Target, phosphoenolpyruvate--glycerone phosphotransferase from Macrococcus (possibly one domain of it): MMEICVVSHSEEIAAGIQELVSQMAEGLTIKAVGGIDGEIGTSIDAITAMFDEVEDEALVFYDIGSSKMNIEMALEMNDYSQITIAHYPLVEGAFLAGVEMMLGKSKDDILESLKNNFKEKD

Starting design, a 69-residue minibinder: QNAIIEALRHMISIVKNLIDKVKAEIEAIDAAGDHDSSVRRRRRMLVTLLEKLRRFLEKLEEELEEAQQ

Predicted starting complex, target first:
């Protein structure tokens, strides 16, 4: 089953999104990383450790541009062809994607739904 | 303000569409007839998801009502 990954500058935000989506999409695997030692930030090491645990495919959502840059750097450092970056709003996008994953939608179908509902982030 | 109301209306629309998709899947399972244990488990999951989506929709509609006051 496809997974959701969340990267945020805040550990609490990452955990809150994991909780929100998990309550709707019971049984879906949702991985979340955020913060550095309890402070605001993102860790490339935490991101790569999370991506290493993805067994199937995953969509990764992020809060702001520096999180995106760290995700992109992690993808350049290793071969994570199973990871696709979703350039859509973190909370609303992960929610939509989570429900559609429970419906058994393909990665391409979910990306199309995100595109139809949200403006792509730059 | 208007930006908040627009965001709520947008989310309500998304949730309503998701509810319709989940209902359609449950109906498709029921129309197919006989089911093994994995299909029955999937149906139970979809019913639970539908209930959670309906509860979330109710909350969003309450928030929209409050924002419009």

The target's site was largely helical. Its hydrophobic residues included Met24, Phe95, Val99, Met102, Leu103 and Phe118, and its polar ones Gln23, Glu26, Glu92, Glu100, Lys105 and Asn117. The binder met it with two helices, the first contributing residues from His10 to Val22 and the second from Arg42 to Phe56. All structures and binding effects here were computed, so however plausible they seem, they remain unmeasured predictions.

## Candidate 1: H10N

The binder's His10 hydrogen-bonded to the backbone of target Asn117 and rested against Phe118. After H10N, predicted affinity was lower. Asn10 only grazed those residues, suggesting that the smaller amide could not replace the ring's reach and packing surface.

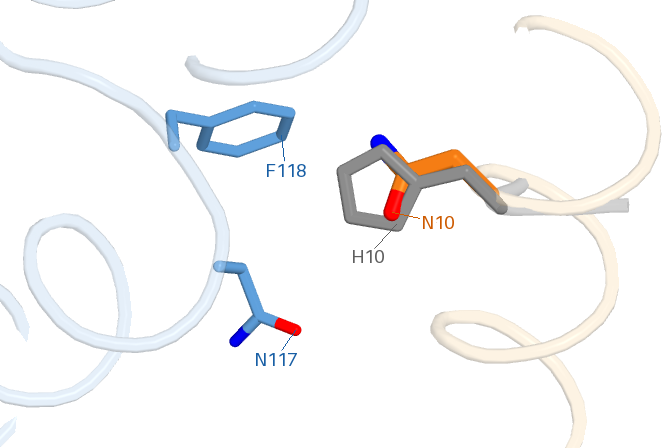
H10N beside target Asn117 and Phe118, with the old side chain gray, the new one orange and target residues blue. Dashes in these pictures mark polar contacts in a single prediction; the discussion ignores those that don't recur across predictions.

## Candidate 2: K21A

Lys21, on the binder's first helix, formed a salt bridge with target Glu100 and lay against Leu103. K21A was flagged for a possible loss of predicted affinity. Alanine kept just a trace of the Leu103 contact, and probably suffered from having no charged group to pair with the target.

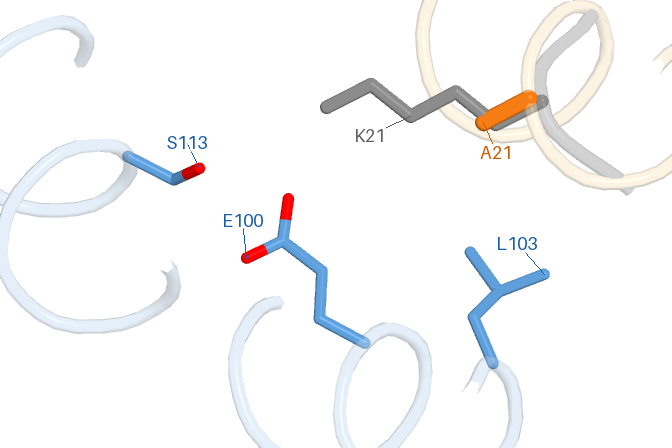
K21A with target Glu100, Leu103 and Ser113.

## Candidate 3: L18R

The binder's Leu18 sat against target Phe95 and Val99. The L18R variant was expected to lose a great deal of affinity. No reliable binding arrangement emerged, plausibly because a long, charged side chain is costly to bury against hydrophobic residues.

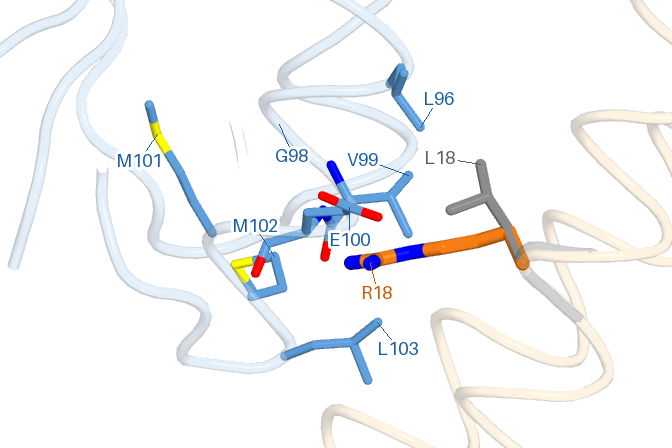
L18R laid onto the earlier design's pose, with target Leu96, Val99, Glu100 and neighbors.

## Candidate 4: E25A/L46Y/F56L

In the binder, Glu25 brushed target Leu103, Leu46 brushed Met102 and Leu103, and Phe56 packed against Met24 and Phe95. For this binder, E25A/L46Y/F56L hindered predicted binding.

Ala25 remained marginal, while Tyr46 hydrogen-bonded to the Met102 backbone and touched Leu103. Leu56 kept Phe95 but lost Met24. Elsewhere, binder Met11 lost target Glu92, and binder Arg42 lost its bond to the Leu103 backbone. The losses may have outweighed the new bond, but no single mutation could be blamed.

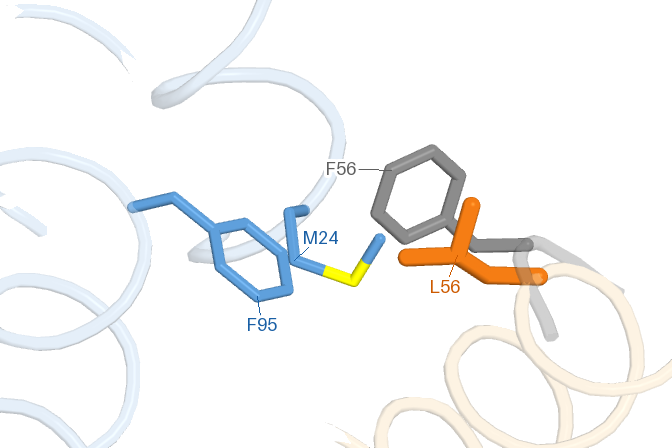
F56L with target Met24 and Phe95.

## Candidate 5: F56P

F56P replaced the second-helix ring that touched target Met24 and Phe95. This variant was predicted to bind far worse, and it could not be placed on the target with confidence. Proline lacks a backbone NH for helical hydrogen bonding, so it may have distorted the helix as well as removing the ring.

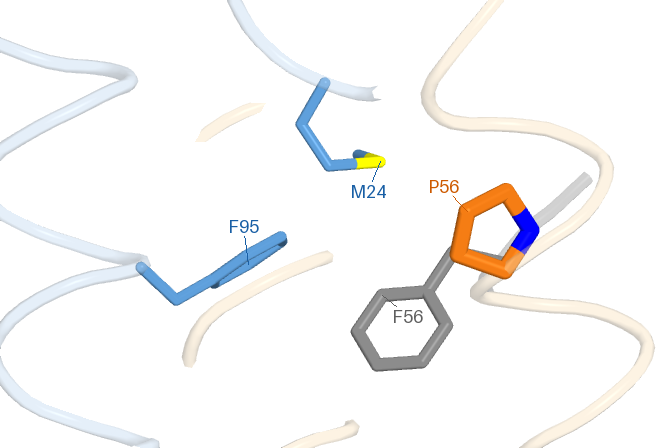
F56P with target Met24 and Phe95.

## Candidate 6: R42F/K52E/F56W

The binder's Arg42 hydrogen-bonded to the backbone of target Met102 and Leu103. Its Lys52 bonded to the Gln23 backbone, touched Gln23 and Met24, and paired with Glu26, while its Phe56 contacted Met24 and Phe95. After R42F/K52E/F56W, computed affinity was much lower.

The binder adopted a different pose. Phe42 now met target His9, Ser10, Ile40 and Asp63, Glu52 sat near the like-charged Glu92, and Trp56 lay on Leu20 and Phe95. Losing the polar anchors may have let the binder shift, though the mutations were not separated.

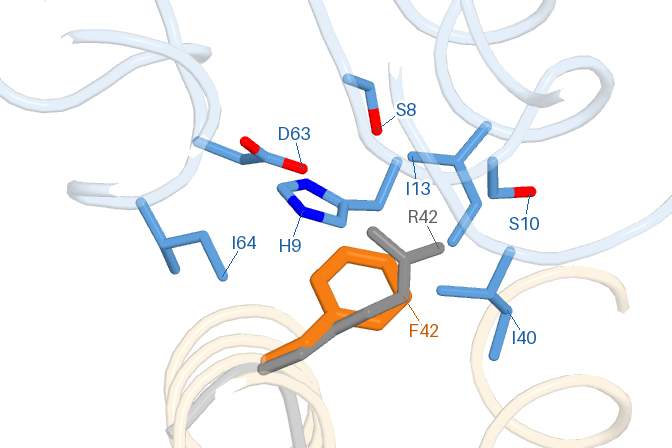
R42F with the old binder laid onto the new pose, near target His9, Ser10, Ile40 and Asp63.

## Candidate 7: R42Q/L46N/F56V

These second-helix mutations replaced Arg42, which bonded to the backbone of target Met102 and Leu103, Leu46, which skimmed the same residues, and Phe56, which touched Met24 and Phe95. The predictions flagged R42Q/L46N/F56V for a large affinity loss. With no dependable pose, the cause was uncertain, though shorter side chains at 42 and 56 could have loosened both ends of the helix's contact.

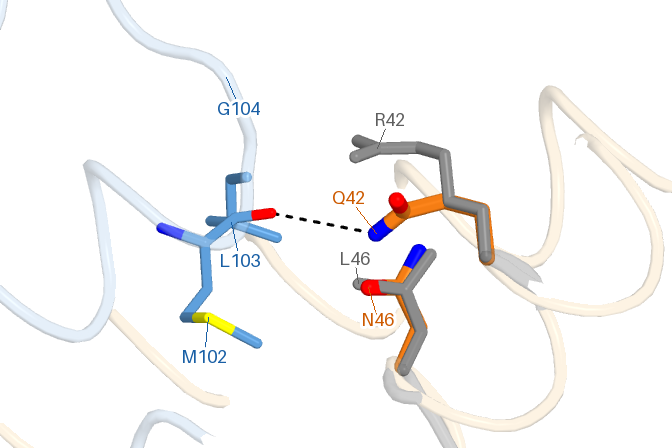
R42Q and L46N with target Met102, Leu103 and Gly104.

## Candidate 8: L49A

Leu49, on the binder's second helix, touched target Met24 and Val99. The L49A variant was expected to lose affinity. Ala49 contacted Met102 instead, and binder Met45 gained a contact with Glu26. However, binder Lys52 lost its salt bridge to Glu26 and binder Leu53 lost Val99, suggesting that leucine's bulk had helped seat the whole helix.

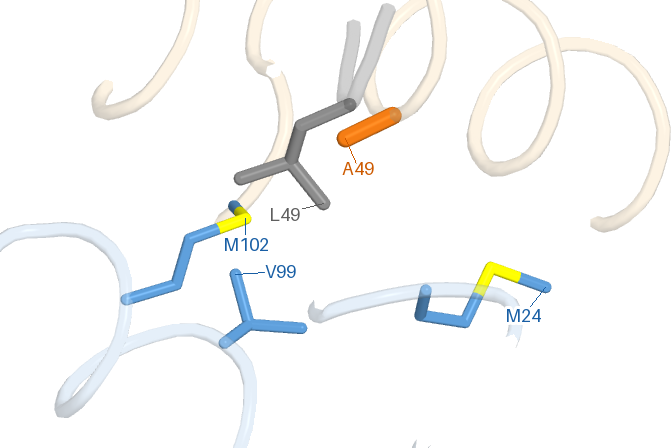
L49A with target Met24, Val99 and Met102.

## Candidate 9: H10Y

H10Y put a larger ring in place of the histidine that bonded to the target's Asn117 backbone and touched Phe118. In the model, this hindered binding. Tyr10 nevertheless kept the hydrogen bond and packed against both residues, so the contacts did not explain the loss.

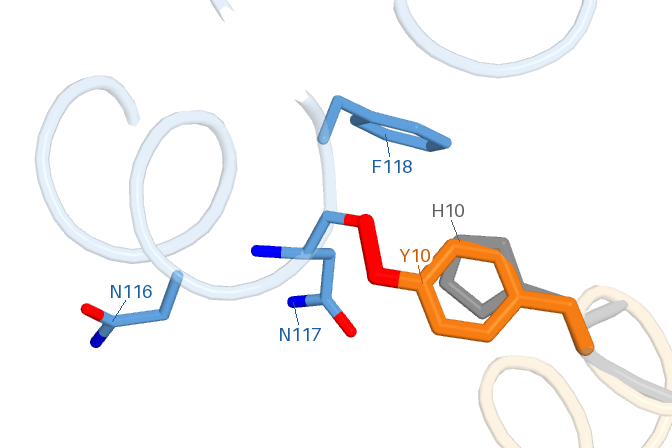
H10Y with target Asn116, Asn117 and Phe118.

## Candidate 10: K21E

K21E reversed the charge of the binder lysine that paired with target Glu100 and leaned on Leu103. This variant was predicted to bind better, and it became the best design so far.

Glu21 formed a salt bridge with target Lys105, despite lying near the like-charged Glu100. With partners of both signs nearby, this position apparently benefited from a charge, which alanine had lacked. The contacts alone did not show why glutamate beat lysine.

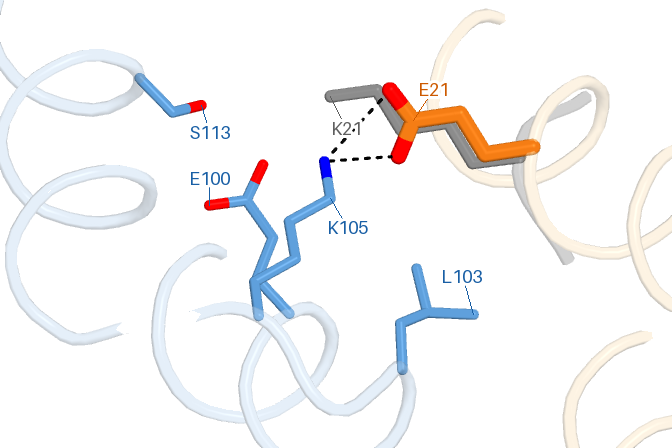
K21E with target Glu100, Leu103, Lys105 and Ser113.

## Candidate 11: M11F

The binder's Met11 rested on target Glu92 and Phe95. After M11F, predicted affinity was higher, and the mutation joined K21E in the best design so far. Phe11 kept both contacts, and binder Leu53 now also reached Phe95. A broad, rigid ring probably tightened the packing around this aromatic target residue.

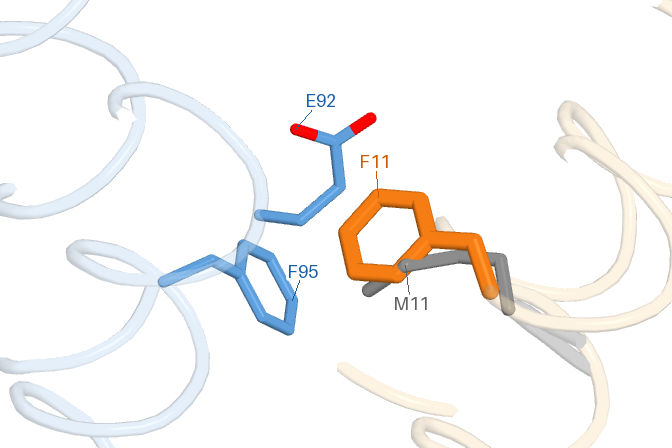
M11F with target Glu92 and Phe95.

## Candidate 12: I14V

Ile14, on the binder's first helix, touched target Asn117 and Phe118. I14V registered as making little difference to predicted affinity and was not kept at this stage. Val14 held Asn117 but lost Phe118, which suggested that isoleucine's extra carbon contributed little.

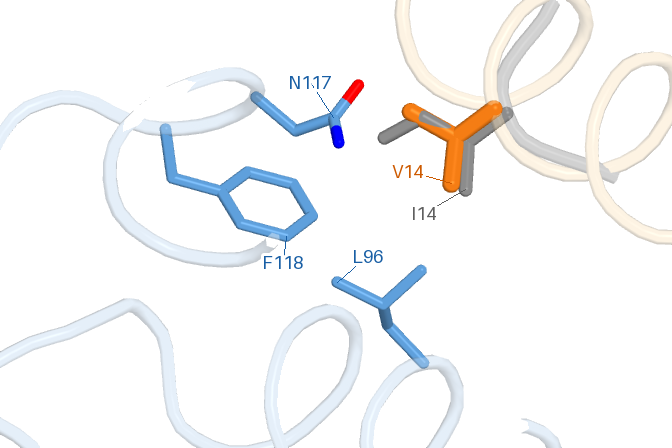
I14V with target Leu96, Asn117 and Phe118.

## Candidate 13: F11I

F11I replaced the recently added binder ring that lay against target Glu92 and Phe95. The variant was expected to lose affinity, so Phe11 stayed. Ile11 made no consistent target contact. Being hydrophobic was apparently not enough, since this shorter, branched side chain lacked the reach of methionine or phenylalanine.

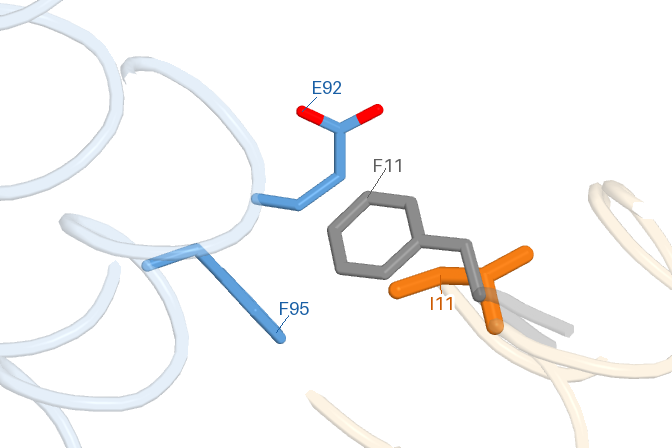
F11I with target Glu92 and Phe95.

## Candidate 14: I14V/E25Q/E63A

In the binder, Ile14 contacted target Asn117 and Phe118, Glu25 hardly reached Leu103, and Glu63 had no lasting target contact. Together, I14V/E25Q/E63A helped predicted binding, and all three entered the best design so far.

Gln25 packed against Leu103 and hydrogen-bonded to its backbone. Glutamine's amide can donate a bond to a carbonyl, which a charged glutamate cannot. Val14 again kept only Asn117, Ala63 stayed clear of the target, and binder Leu18 lost a contact with Leu96. Because I14V alone had been neutral, the new bond was an attractive explanation, but E25Q was never separated from E63A.

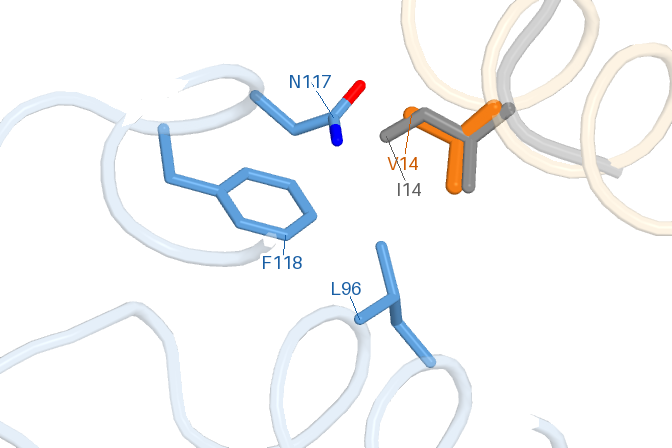
I14V with target Leu96, Asn117 and Phe118.

## Candidate 15: L18W/L49M/L53V

The binder's Leu18 and Leu53 each touched target Phe95 and Val99, and its Leu49 touched Val99. The L18W/L49M/L53V variant was predicted to bind far worse, with no trustworthy pose. All the replacements were hydrophobic, so shape was the likelier problem. Tryptophan may have crowded the interface or valine left a gap, but their effects could not be told apart.

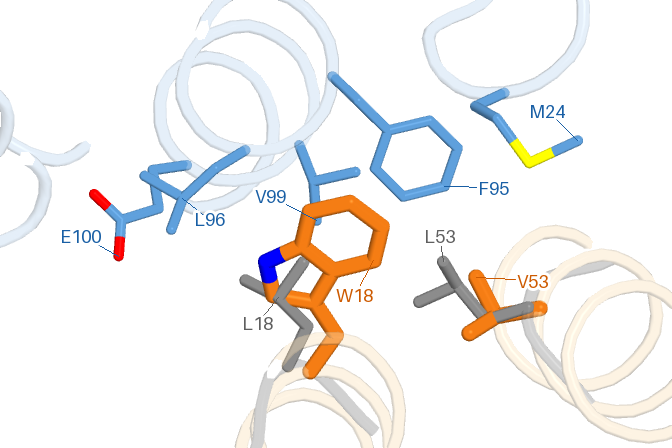
L18W and L53V laid onto the earlier design's pose, with target Met24, Phe95, Leu96, Val99 and Glu100.

## Candidate 16: V39A

Val39, on the binder's second helix, made no persistent contact with the target. After V39A, predicted affinity was about the same, and the mutation was not kept. Ala39 also stayed out of contact, consistent with a position outside the interface.

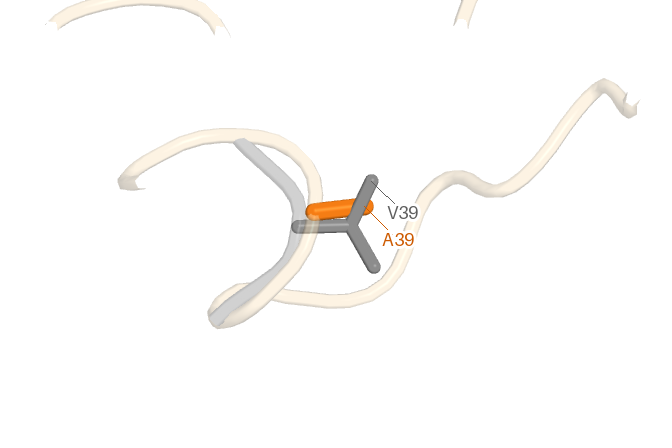
V39A, with no target residue close enough to be drawn.

## What the predictions favored

The best design overall was candidate 14, carrying M11F/I14V/K21E/E25Q/E63A. Its modelled interface was confident, and its predicted binding was far better than that of the starting design.

Final sequence: QNAIIEALRHFISVVKNLIDEVKAQIEAIDAAGDHDSSVRRRRRMLVTLLEKLRRFLEKLEEALEEAQQ

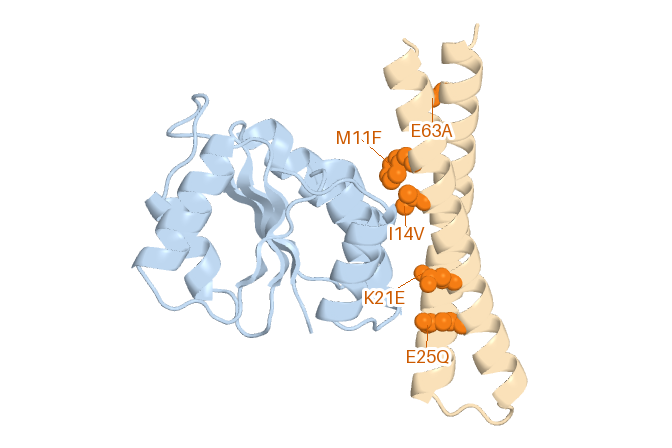
The final complex, with the target pale blue, the binder pale orange and side chains that differ from the start as orange spheres.

The predictions favored closely fitted hydrophobic side chains over target Phe95 and Val99: leucines at binder positions 18, 49 and 53, and phenylalanines at 11 and 56. Binder Val22 and Met45 extended this packing to target Leu103 and Met102, while position 14 accepted isoleucine or valine.

Around that center, they favored polar side chains with specific partners. The binder's His10 bonded to the Asn117 backbone, its Gln25 to that of Leu103, and its Arg42 to those of Met102 and Leu103. Binder Glu21 paired with target Lys105, and binder Lys52 with Glu26. The support for Gln25, Arg42 and Lys52 came only from contacts and combined mutations.

The changes to avoid, by these predictions, were arginine at 18, proline at 56, alanine at 21 or 49, isoleucine at 11, asparagine or tyrosine at 10, and reshaping the central leucines all at once.